# Substitutions in a nanobody against an ArsR family regulator

The target is a bacterial transcriptional regulator of the ArsR family: METQDVVRALSALAHESRLTLFRLLVARGPSGMAAGDIAKAIGVGPTAMSFHLKELDRAGLLRSWRDGRYIRYAVQVEGVRALLTYLTEDCCGGHPELCGEGWQPDRNLECVCEGEERHD

The starting binder is a nanobody: QVQLVESGGGMVQPGGSLRLSCAASGFTFSDYDMHWVRRAPGKGPEWVSSINDGKGMISYADSVEGRFTISRDNAKNTLYLQMNSLKPEDTALYYCAKTEGWEDPLEAEYWGQGTQVTVSS

Predicted complex (target, then binder):
């Protein structure tokens, strides 16, 4: 994931309604929600909802698919994992304090970055 | 001042084809999702197809998938429905509707007057 993609993802999340919407979809898991149900849950109108969904989708943070006359949205797990990896990949460089004492990408194994060729 | 005008309906035999058009005015057409909804005699509205305001999000009712194709021309502010392999069950008054985002098209605020499609057996 390149720096420009990270900036786009962070910019998409930098809005109160989009953060609320994103966290709602995280909680729903891979089944996701129809856009109308999301709008009802966060209390915004159709124009605002369409804009927010497009911003997050363009940033690679959501995925969408057809469910009859409705479009469902869910978190794009690969996009979110790539963003989090970018933000935290230097923790394995000897400074895990930023990621927390209990932070481990894989609790049953060593830090994930030991299996990668990155040294940041 | 939102205006939606459907056209292209008519009478056709089973297996035939028709192409419906919906001319839109009074709003920025490219900013809205567009839909086809139909109402058969004595029945409630039935969703047919939707196309979003961006790339590639198109959906069809199971009863028409594979036979109907929705499209839009944002330069002409026009929505289309190509209907192939028509069946008597497709006989209905066809409306176009606009929504903001992926709202329920059956609850749309703005509709056209409809264009009649009759498939006689």
């Amino acid at each position: 994931m390149e720096t420009q993609d990270v900036v786009r993802a962070l910019s998409a999340l930098a809005h109160e309604s989009r953060l609320t919407l994103f966290r709602l979809l995280v909680a729903r898991g891979p089944s996701g929600m129809a856009a109308g149900d999301i709008a009802k849950a966060i209390g915004v109108g159709p124009t605002a909802m369409s804009f927010h969904l497009k911003e997050l989708d363009r940033a690679g943070l959501l995925r969408s698919w057809r469910d009859g006359r409705y479009i469902r949205y869910a978190v794009q797990v690969e996009g979110v994992r790539a963003l989090l990896t970018y933000l935290t990949e230097d923790c394995c460089g000897g400074h895990p304090e930023l990621c927390g004492e209990g932070w481990q990408p894989d609790r049953n194994l060593e830090c994930v970055c030991e299996g990668e060729e990155r040294h940041d | 001042q939102v205006q939606l005008v459907e056209s292209g309906g008519g009478m056709v035999q089973p297996g035939g084809s028709l192409r419906l058009s919906c001319a839109a005015s009074g709003f920025t057409f490219s900013d809205y999702d567009m839909h086809w909804v139909r109402r058969a005699p004595g029945k409630g509205p039935e969703w047919v197809s939707s196309i979003n305001d961006g790339k590639g999000m198109i959906s069809y009712a199971d009863s028409v998938e594979g036979r109907f194709t929705i499209s839009r021309d944002n330069a002409k502010n026009t929505l289309y429905l190509q209907m192939n392999s028509l069946k008597p069950e497709d006989t209905a008054l066809y409306y176009c509707a606009k929504t903001e985002g992926w709202e329920d098209p059956l609850e749309a605020e703005y509709w056209g007057q409809g264009t009649q499609v009759t498939v006689s057996s």

The site spans target helices bearing Ala35, Ser50, Lys54 and Asp57, and strands from Ser64 to Tyr73 joined by a loop containing Gly68 and Arg69. In the starting nanobody, CDR2 meets target Lys54, Ser64 and Arg66, while framework Trp47 lies against the target loop. From CDR3, Trp102 rests on target Ala35 and Tyr73, and Asp104, Pro105 and Leu106 gather around target Arg69.

All structures and changes in binding described here come from computation, not experiment. Numbering is sequential along each chain and follows no antibody scheme. Each mutant is made from, and compared with, the best design so far, called the template.

1. Problem: What happens on changing binder glycine 101 to aspartate, in CDR3? Solution: The modelled interface improves, and this mutant becomes the template. Glycine only grazes target Ser50, whereas aspartate hydrogen-bonds to it and forms a salt bridge with target Lys54, so charge pairing probably helps. Elsewhere, binder Lys55 gains bonds to target Asp57 and Ser64, and binder Ser59 to target Arg66.

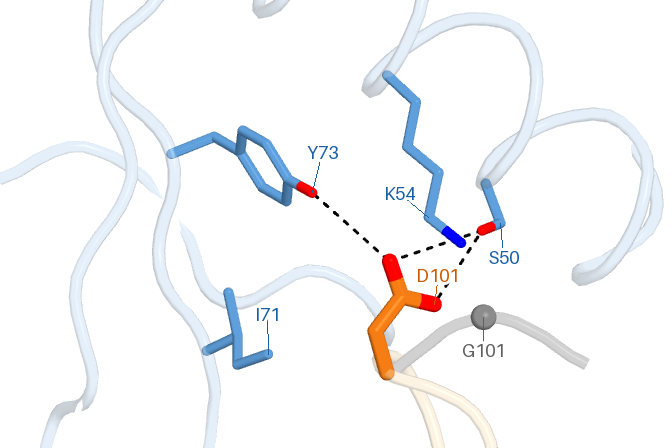
Glycine 101 to aspartate, with the old residue in gray, the new in orange, and target Ser50, Lys54, Ile71 and Tyr73 in blue. Here and below, any dashes link polar atoms that lie close in one sampled model; the text counts only contacts that most of the models share.

2. Problem: How does reversing that charge, aspartate 101 to lysine, fare? Solution: The calculation disfavors it. The bonds to target Ser50 and Lys54 give way to faint contact with Ile71 and Tyr73, and binder Lys55 and Ser59 lose their new bonds. Binder Trp102 gains contacts with target Gly36, Ala39 and Pro46, but these apparently cannot offset the lost charge pairing.

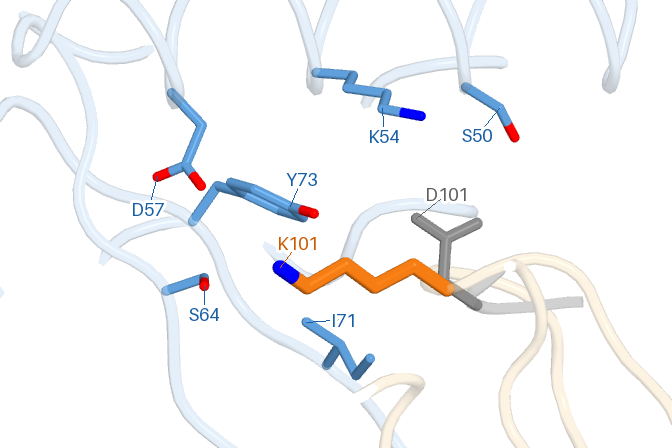
Aspartate 101 to lysine, with target Ser50, Lys54, Ile71 and Tyr73.

3. Problem: What does binder serine 50 to glutamine do in CDR2? Solution: The mutant is far inferior by the score. Serine sits against target Arg66, but with glutamine the nanobody cannot be placed reliably. There may be too little room for the longer side chain.

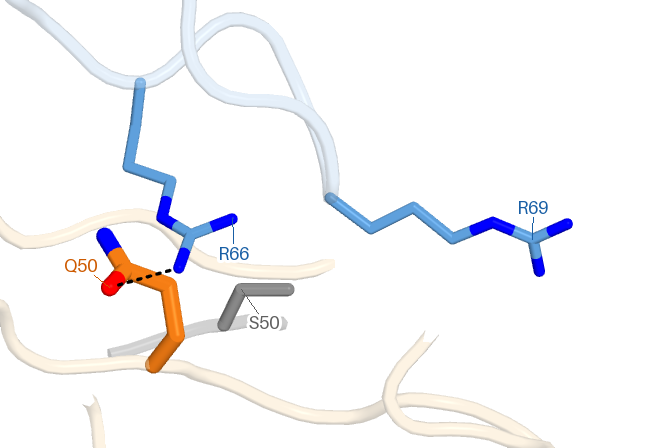
Binder serine 50 to glutamine, with target Arg66 and Arg69.

4. Problem: What follows from binder proline 105 to valine, in CDR3? Solution: The modelled interface deteriorates sharply. Proline lies against target Arg69, and the valine mutant has no dependable bound structure. Because the proline ring restricts the backbone, it may also hold CDR3 in shape.

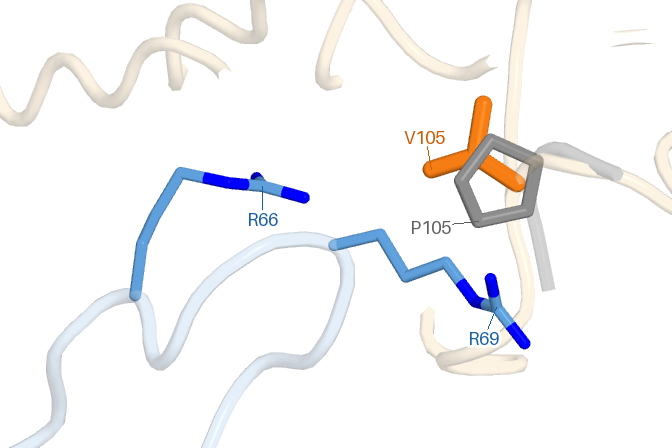
Proline 105 to valine, with target Arg66 and Arg69.

5. Problem: How does binder aspartate 101 to tyrosine compare? Solution: This mutant is expected to be a weaker binder. Its placement is uncertain, but a bulky neutral ring cannot reproduce the salt bridge to target Lys54, which plausibly accounts for the decline.

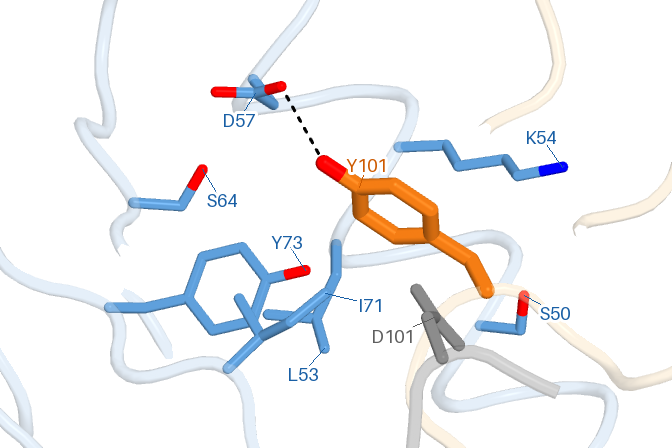
Aspartate 101 to tyrosine, with target Ser50, Lys54, Ile71 and Tyr73.

6. Problem: What is the effect of binder methionine 57 to leucine, in CDR2? Solution: The calculation rates the two about equally, so the template keeps methionine. Both lie against target Trp65 and Arg66, and leucine also reaches Ser64. Either medium-sized hydrophobic side chain seems to suit this strand.

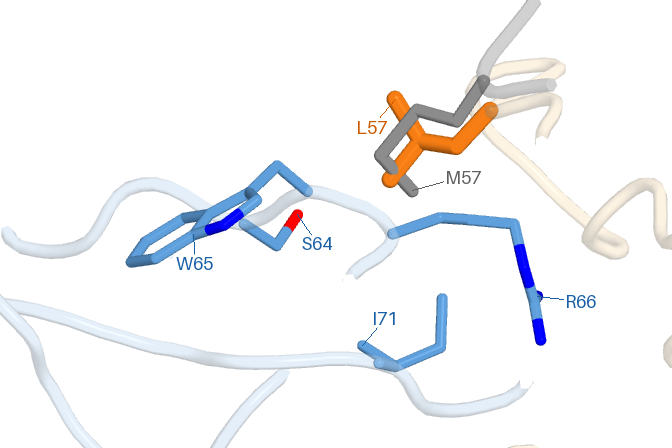
Methionine 57 to leucine, with target Ser64, Trp65, Arg66 and Ile71.

7. Problem: What about methionine 57 to tryptophan, at the same binder position? Solution: It is inferior by the score. No clear binding arrangement emerges to replace methionine's fit against target Trp65 and Arg66. Since leucine is tolerated, the size and rigidity of tryptophan are the likely obstacles.

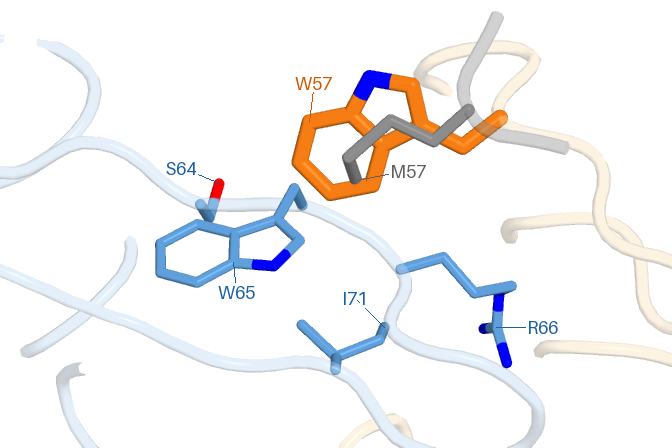
Methionine 57 to tryptophan, with target Ser64, Trp65, Arg66 and Ile71.

8. Problem: What comes of binder aspartate 104 to serine, in CDR3? Solution: The substitution is strongly disfavored by the calculation. Aspartate nestles against target Arg69 and Tyr70, forming a salt bridge with the first and a hydrogen bond with the second. Serine leaves the complex poorly defined, probably because it lacks both the charge and the reach.

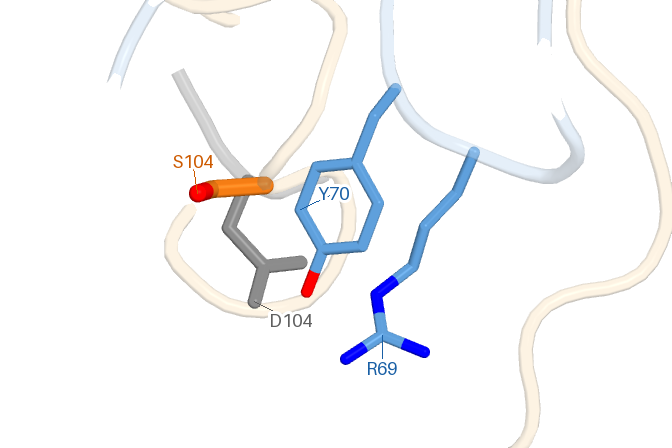
Aspartate 104 to serine, with target Arg69 and Tyr70.

9. Problem: How does binder aspartate 104 to leucine fare? Solution: A much weaker binder is expected, and the model offers no trustworthy placement. Leucine is branched like aspartate but cannot make its polar bonds to target Arg69 and Tyr70. Taken with the serine mutant, this suggests that the carboxylate itself matters.

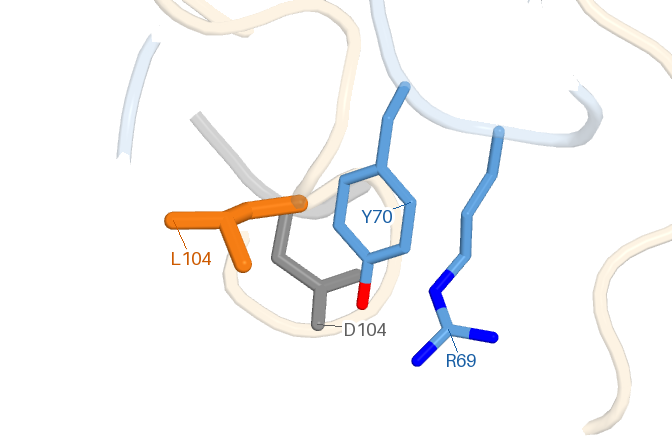
Aspartate 104 to leucine, with target Arg69 and Tyr70.

10. Problem: What happens with binder aspartate 101 to glutamine? Solution: The mutant is far inferior by the score, and its position on the target is unresolved. Glutamine can hydrogen-bond but, like lysine and tyrosine, offers no negative charge to target Lys54. That shared lack may explain all three declines, though not why this one is larger.

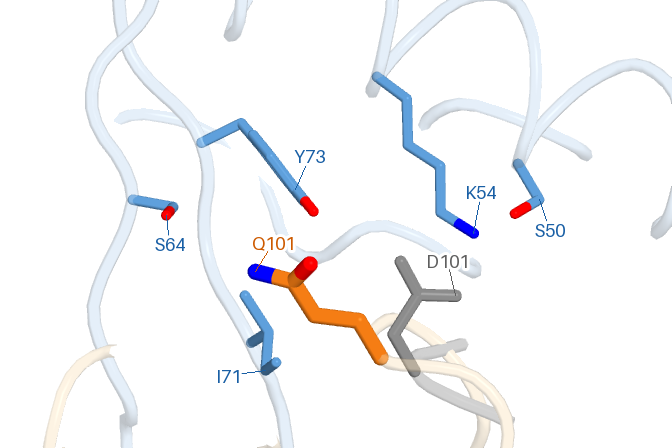
Aspartate 101 to glutamine, with target Ser50, Lys54, Ile71 and Tyr73.

11. Problem: What does binder aspartate 33 to glutamine do in CDR1? Solution: It is favored by the calculation and joins Asp101 in the template. A salt bridge to target Arg66 becomes a hydrogen bond, and binder Asn52 also bonds to that arginine. Binder Asp101 now meets target Ile71 but loses its bond to target Ser50, binder Trp102 reaches target Thr47, and binder Lys55 releases target Asp57 and Ser64. The neutral amide may allow a better fit around Arg66, but these mixed changes give no clear explanation.

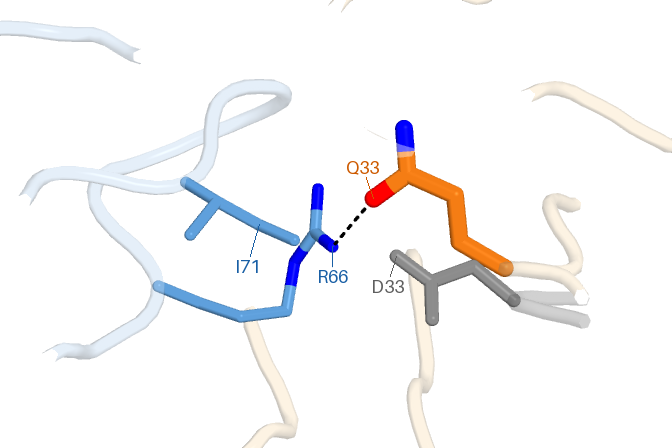
Aspartate 33 to glutamine, with target Arg66 and Ile71.

12. Problem: What is the effect of binder tryptophan 102 to phenylalanine, in CDR3? Solution: The modelled interface deteriorates greatly. Both rings touch target Ala35, Pro46, Thr47 and Ser50, and binder Met57 merely trades target Ile71 for Ser64, so the contacts do not explain the drop. The larger tryptophan ring may cover this helical patch more fully.

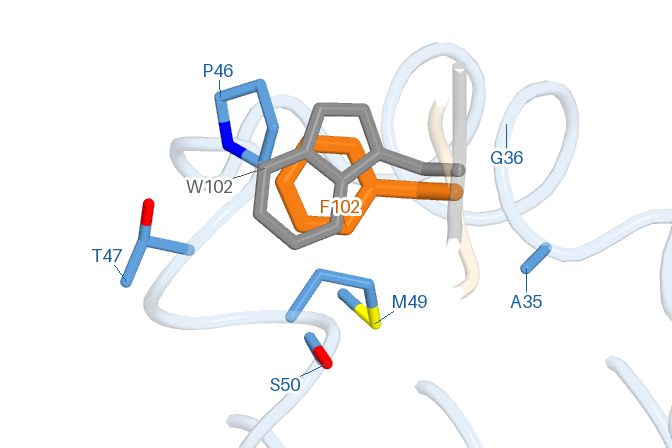
Tryptophan 102 to phenylalanine, with target Ala35, Pro46, Thr47 and Ser50.

13. Problem: How does binder proline 105 to asparagine compare? Solution: The calculation heavily disfavors it. Proline's contact with target Arg69 gives way to an uncertain complex. A polar replacement thus fares poorly, as hydrophobic valine does, which suggests that the ring's shape or stiffness is what counts.

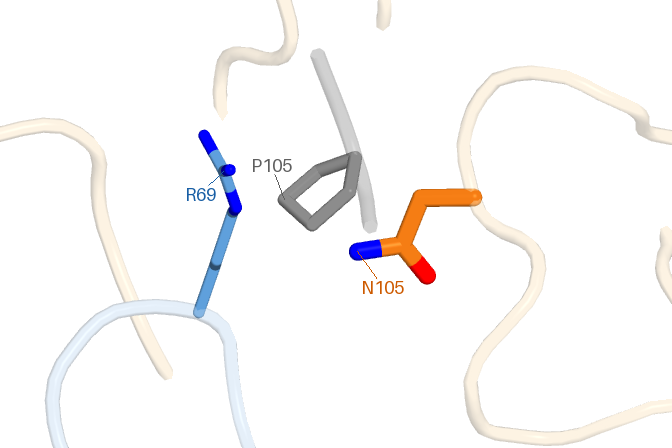
Proline 105 to asparagine, with target Arg69.

14. Problem: What follows from binder serine 59 to tyrosine, in CDR2? Solution: This mutant is expected to be a far weaker binder. Serine tucks against target Arg66 and Gly68, hydrogen-bonding to the arginine and to the glycine backbone. Tyrosine yields no convincing bound arrangement, perhaps because its ring crowds the loop and carries the hydroxyl too far out.

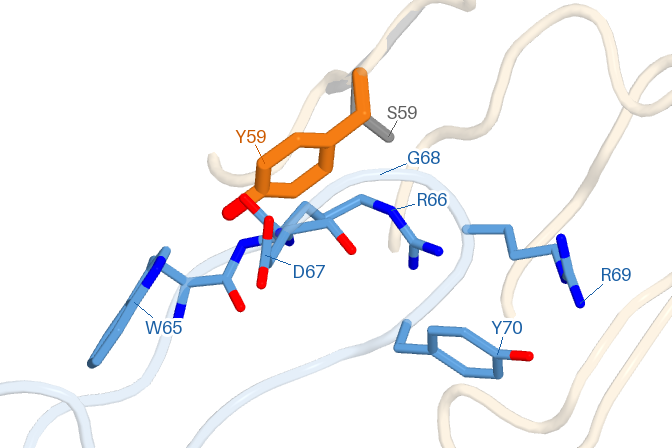
Serine 59 to tyrosine, with target Arg66, Gly68 and Arg69.

15. Problem: What comes of binder isoleucine 58 to threonine, in CDR2? Solution: The mutant is about level by the score, and isoleucine stays. Either residue only brushes target Arg66, which probably explains the tolerance. Binder Met57 and Asp101 leave target Ile71 and pick up target Ser64 and Ser50, respectively, with little net effect.

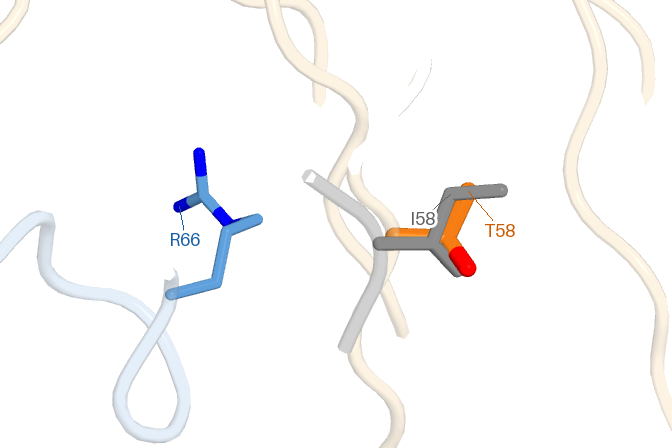
Isoleucine 58 to threonine, with target Arg66.

16. Problem: What does binder histidine 35 to aspartate do in CDR1? Solution: The modelled interface deteriorates severely. Histidine skims target Arg66, while aspartate makes no lasting contact. Binder Ser59 and Asp101 lose packing against target Gly68 and Ile71, although binder Lys55 and Asp101 regain bonds to target Asp57 and Ser50. These exchanges hardly explain so large a loss, and histidine may instead be supporting the nanobody's own loops.

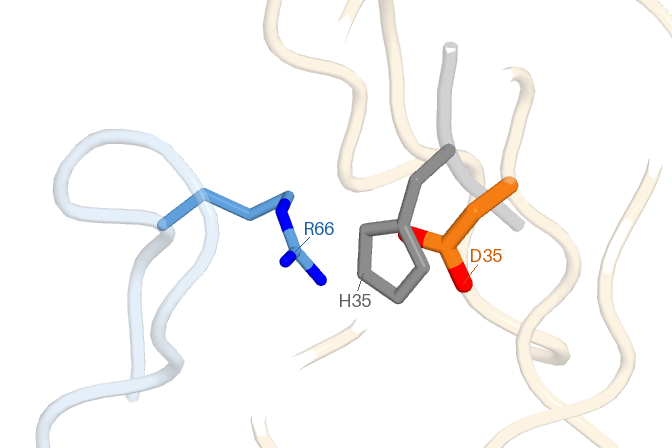
Histidine 35 to aspartate, with target Arg66.

17. Problem: What about binder histidine 35 to tryptophan? Solution: It is greatly inferior by the score. Where histidine lightly touches target Arg66, the bulkier ring leaves no reliable complex to inspect. With both a smaller and a larger residue disfavored, a structural role for histidine is plausible.

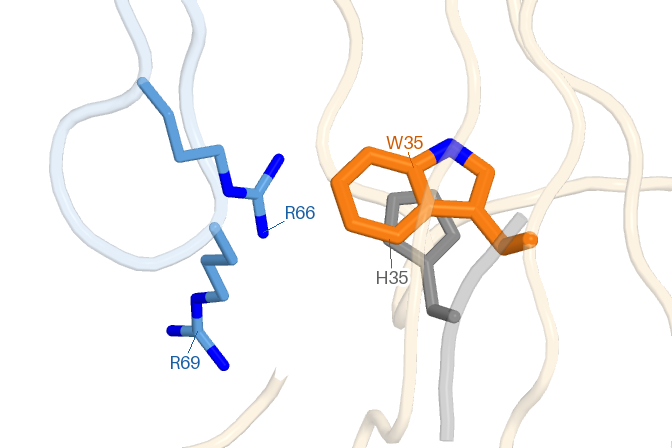
Histidine 35 to tryptophan, with target Arg66 and Arg69.

18. Problem: What happens on changing binder glycine 54 to tyrosine, in CDR2? Solution: The mutant is expected to be a stronger binder and becomes the template. Glycine has no persistent contact, whereas tyrosine lies against target Lys54 and Asp57 and hydrogen-bonds to the latter. Binder Lys55 recovers its bonds to target Asp57 and Ser64, and binder Met57 also reaches Ser64. Binder Ser50 and Asn52 lose contacts with target Arg66, and binder Ser59 its packing on Gly68, but the added hold on the helix appears to outweigh these losses.

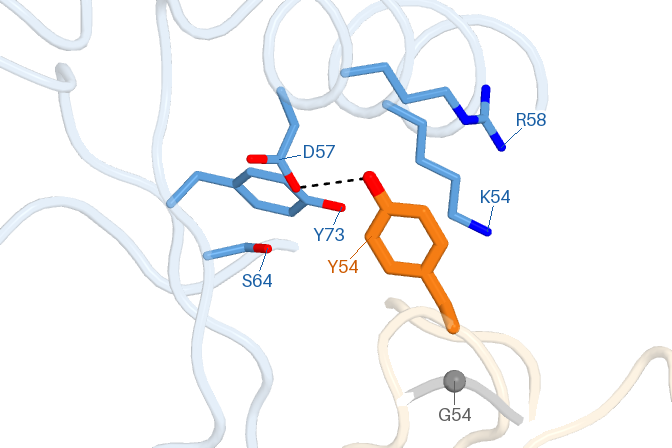
Glycine 54 to tyrosine, with target Lys54, Asp57, Arg58 and Ser64.

The best design overall combines aspartate 33 to glutamine, glycine 54 to tyrosine and glycine 101 to aspartate. It is far superior to the start by the score, although its interface is predicted with only moderate confidence.

Its sequence is: QVQLVESGGGMVQPGGSLRLSCAASGFTFSDYQMHWVRRAPGKGPEWVSSINDYKGMISYADSVEGRFTISRDNAKNTLYLQMNSLKPEDTALYYCAKTEDWEDPLEAEYWGQGTQVTVSS

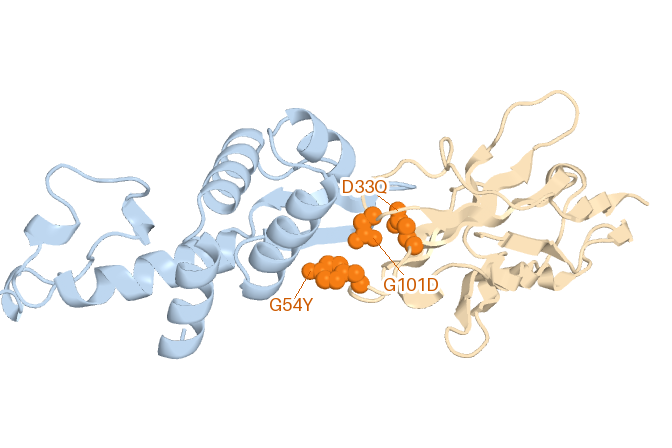
The final complex, with the target in pale blue, the binder in pale orange and the side chains that differ from the start as orange spheres.

Against this target, the predictions favor well-placed negative charges in CDR3: binder Asp101 for target Lys54, and binder Asp104 for target Arg69 and Tyr70. Not every basic residue calls for an acid, however, since target Arg66 is served by neutral hydrogen-bonding partners, binder Gln33 and Ser59. On the helices the calculation favors large aromatics, with binder Trp102 over target Ala35, Pro46, Thr47 and Ser50, and binder Tyr54 against target Lys54 and Asp57. Beside that tyrosine, binder Lys55 pairs with the same aspartate.

The predictions also favor a medium-sized hydrophobic residue at binder position 57 and proline at 105, which flanks target Arg69 along with the untested Trp47 and Leu106. They argue against removing the acids at binder positions 101 and 104, adding much bulk at 50, 57 or 59, shrinking Trp102, or replacing His35, however slight its contact with the target.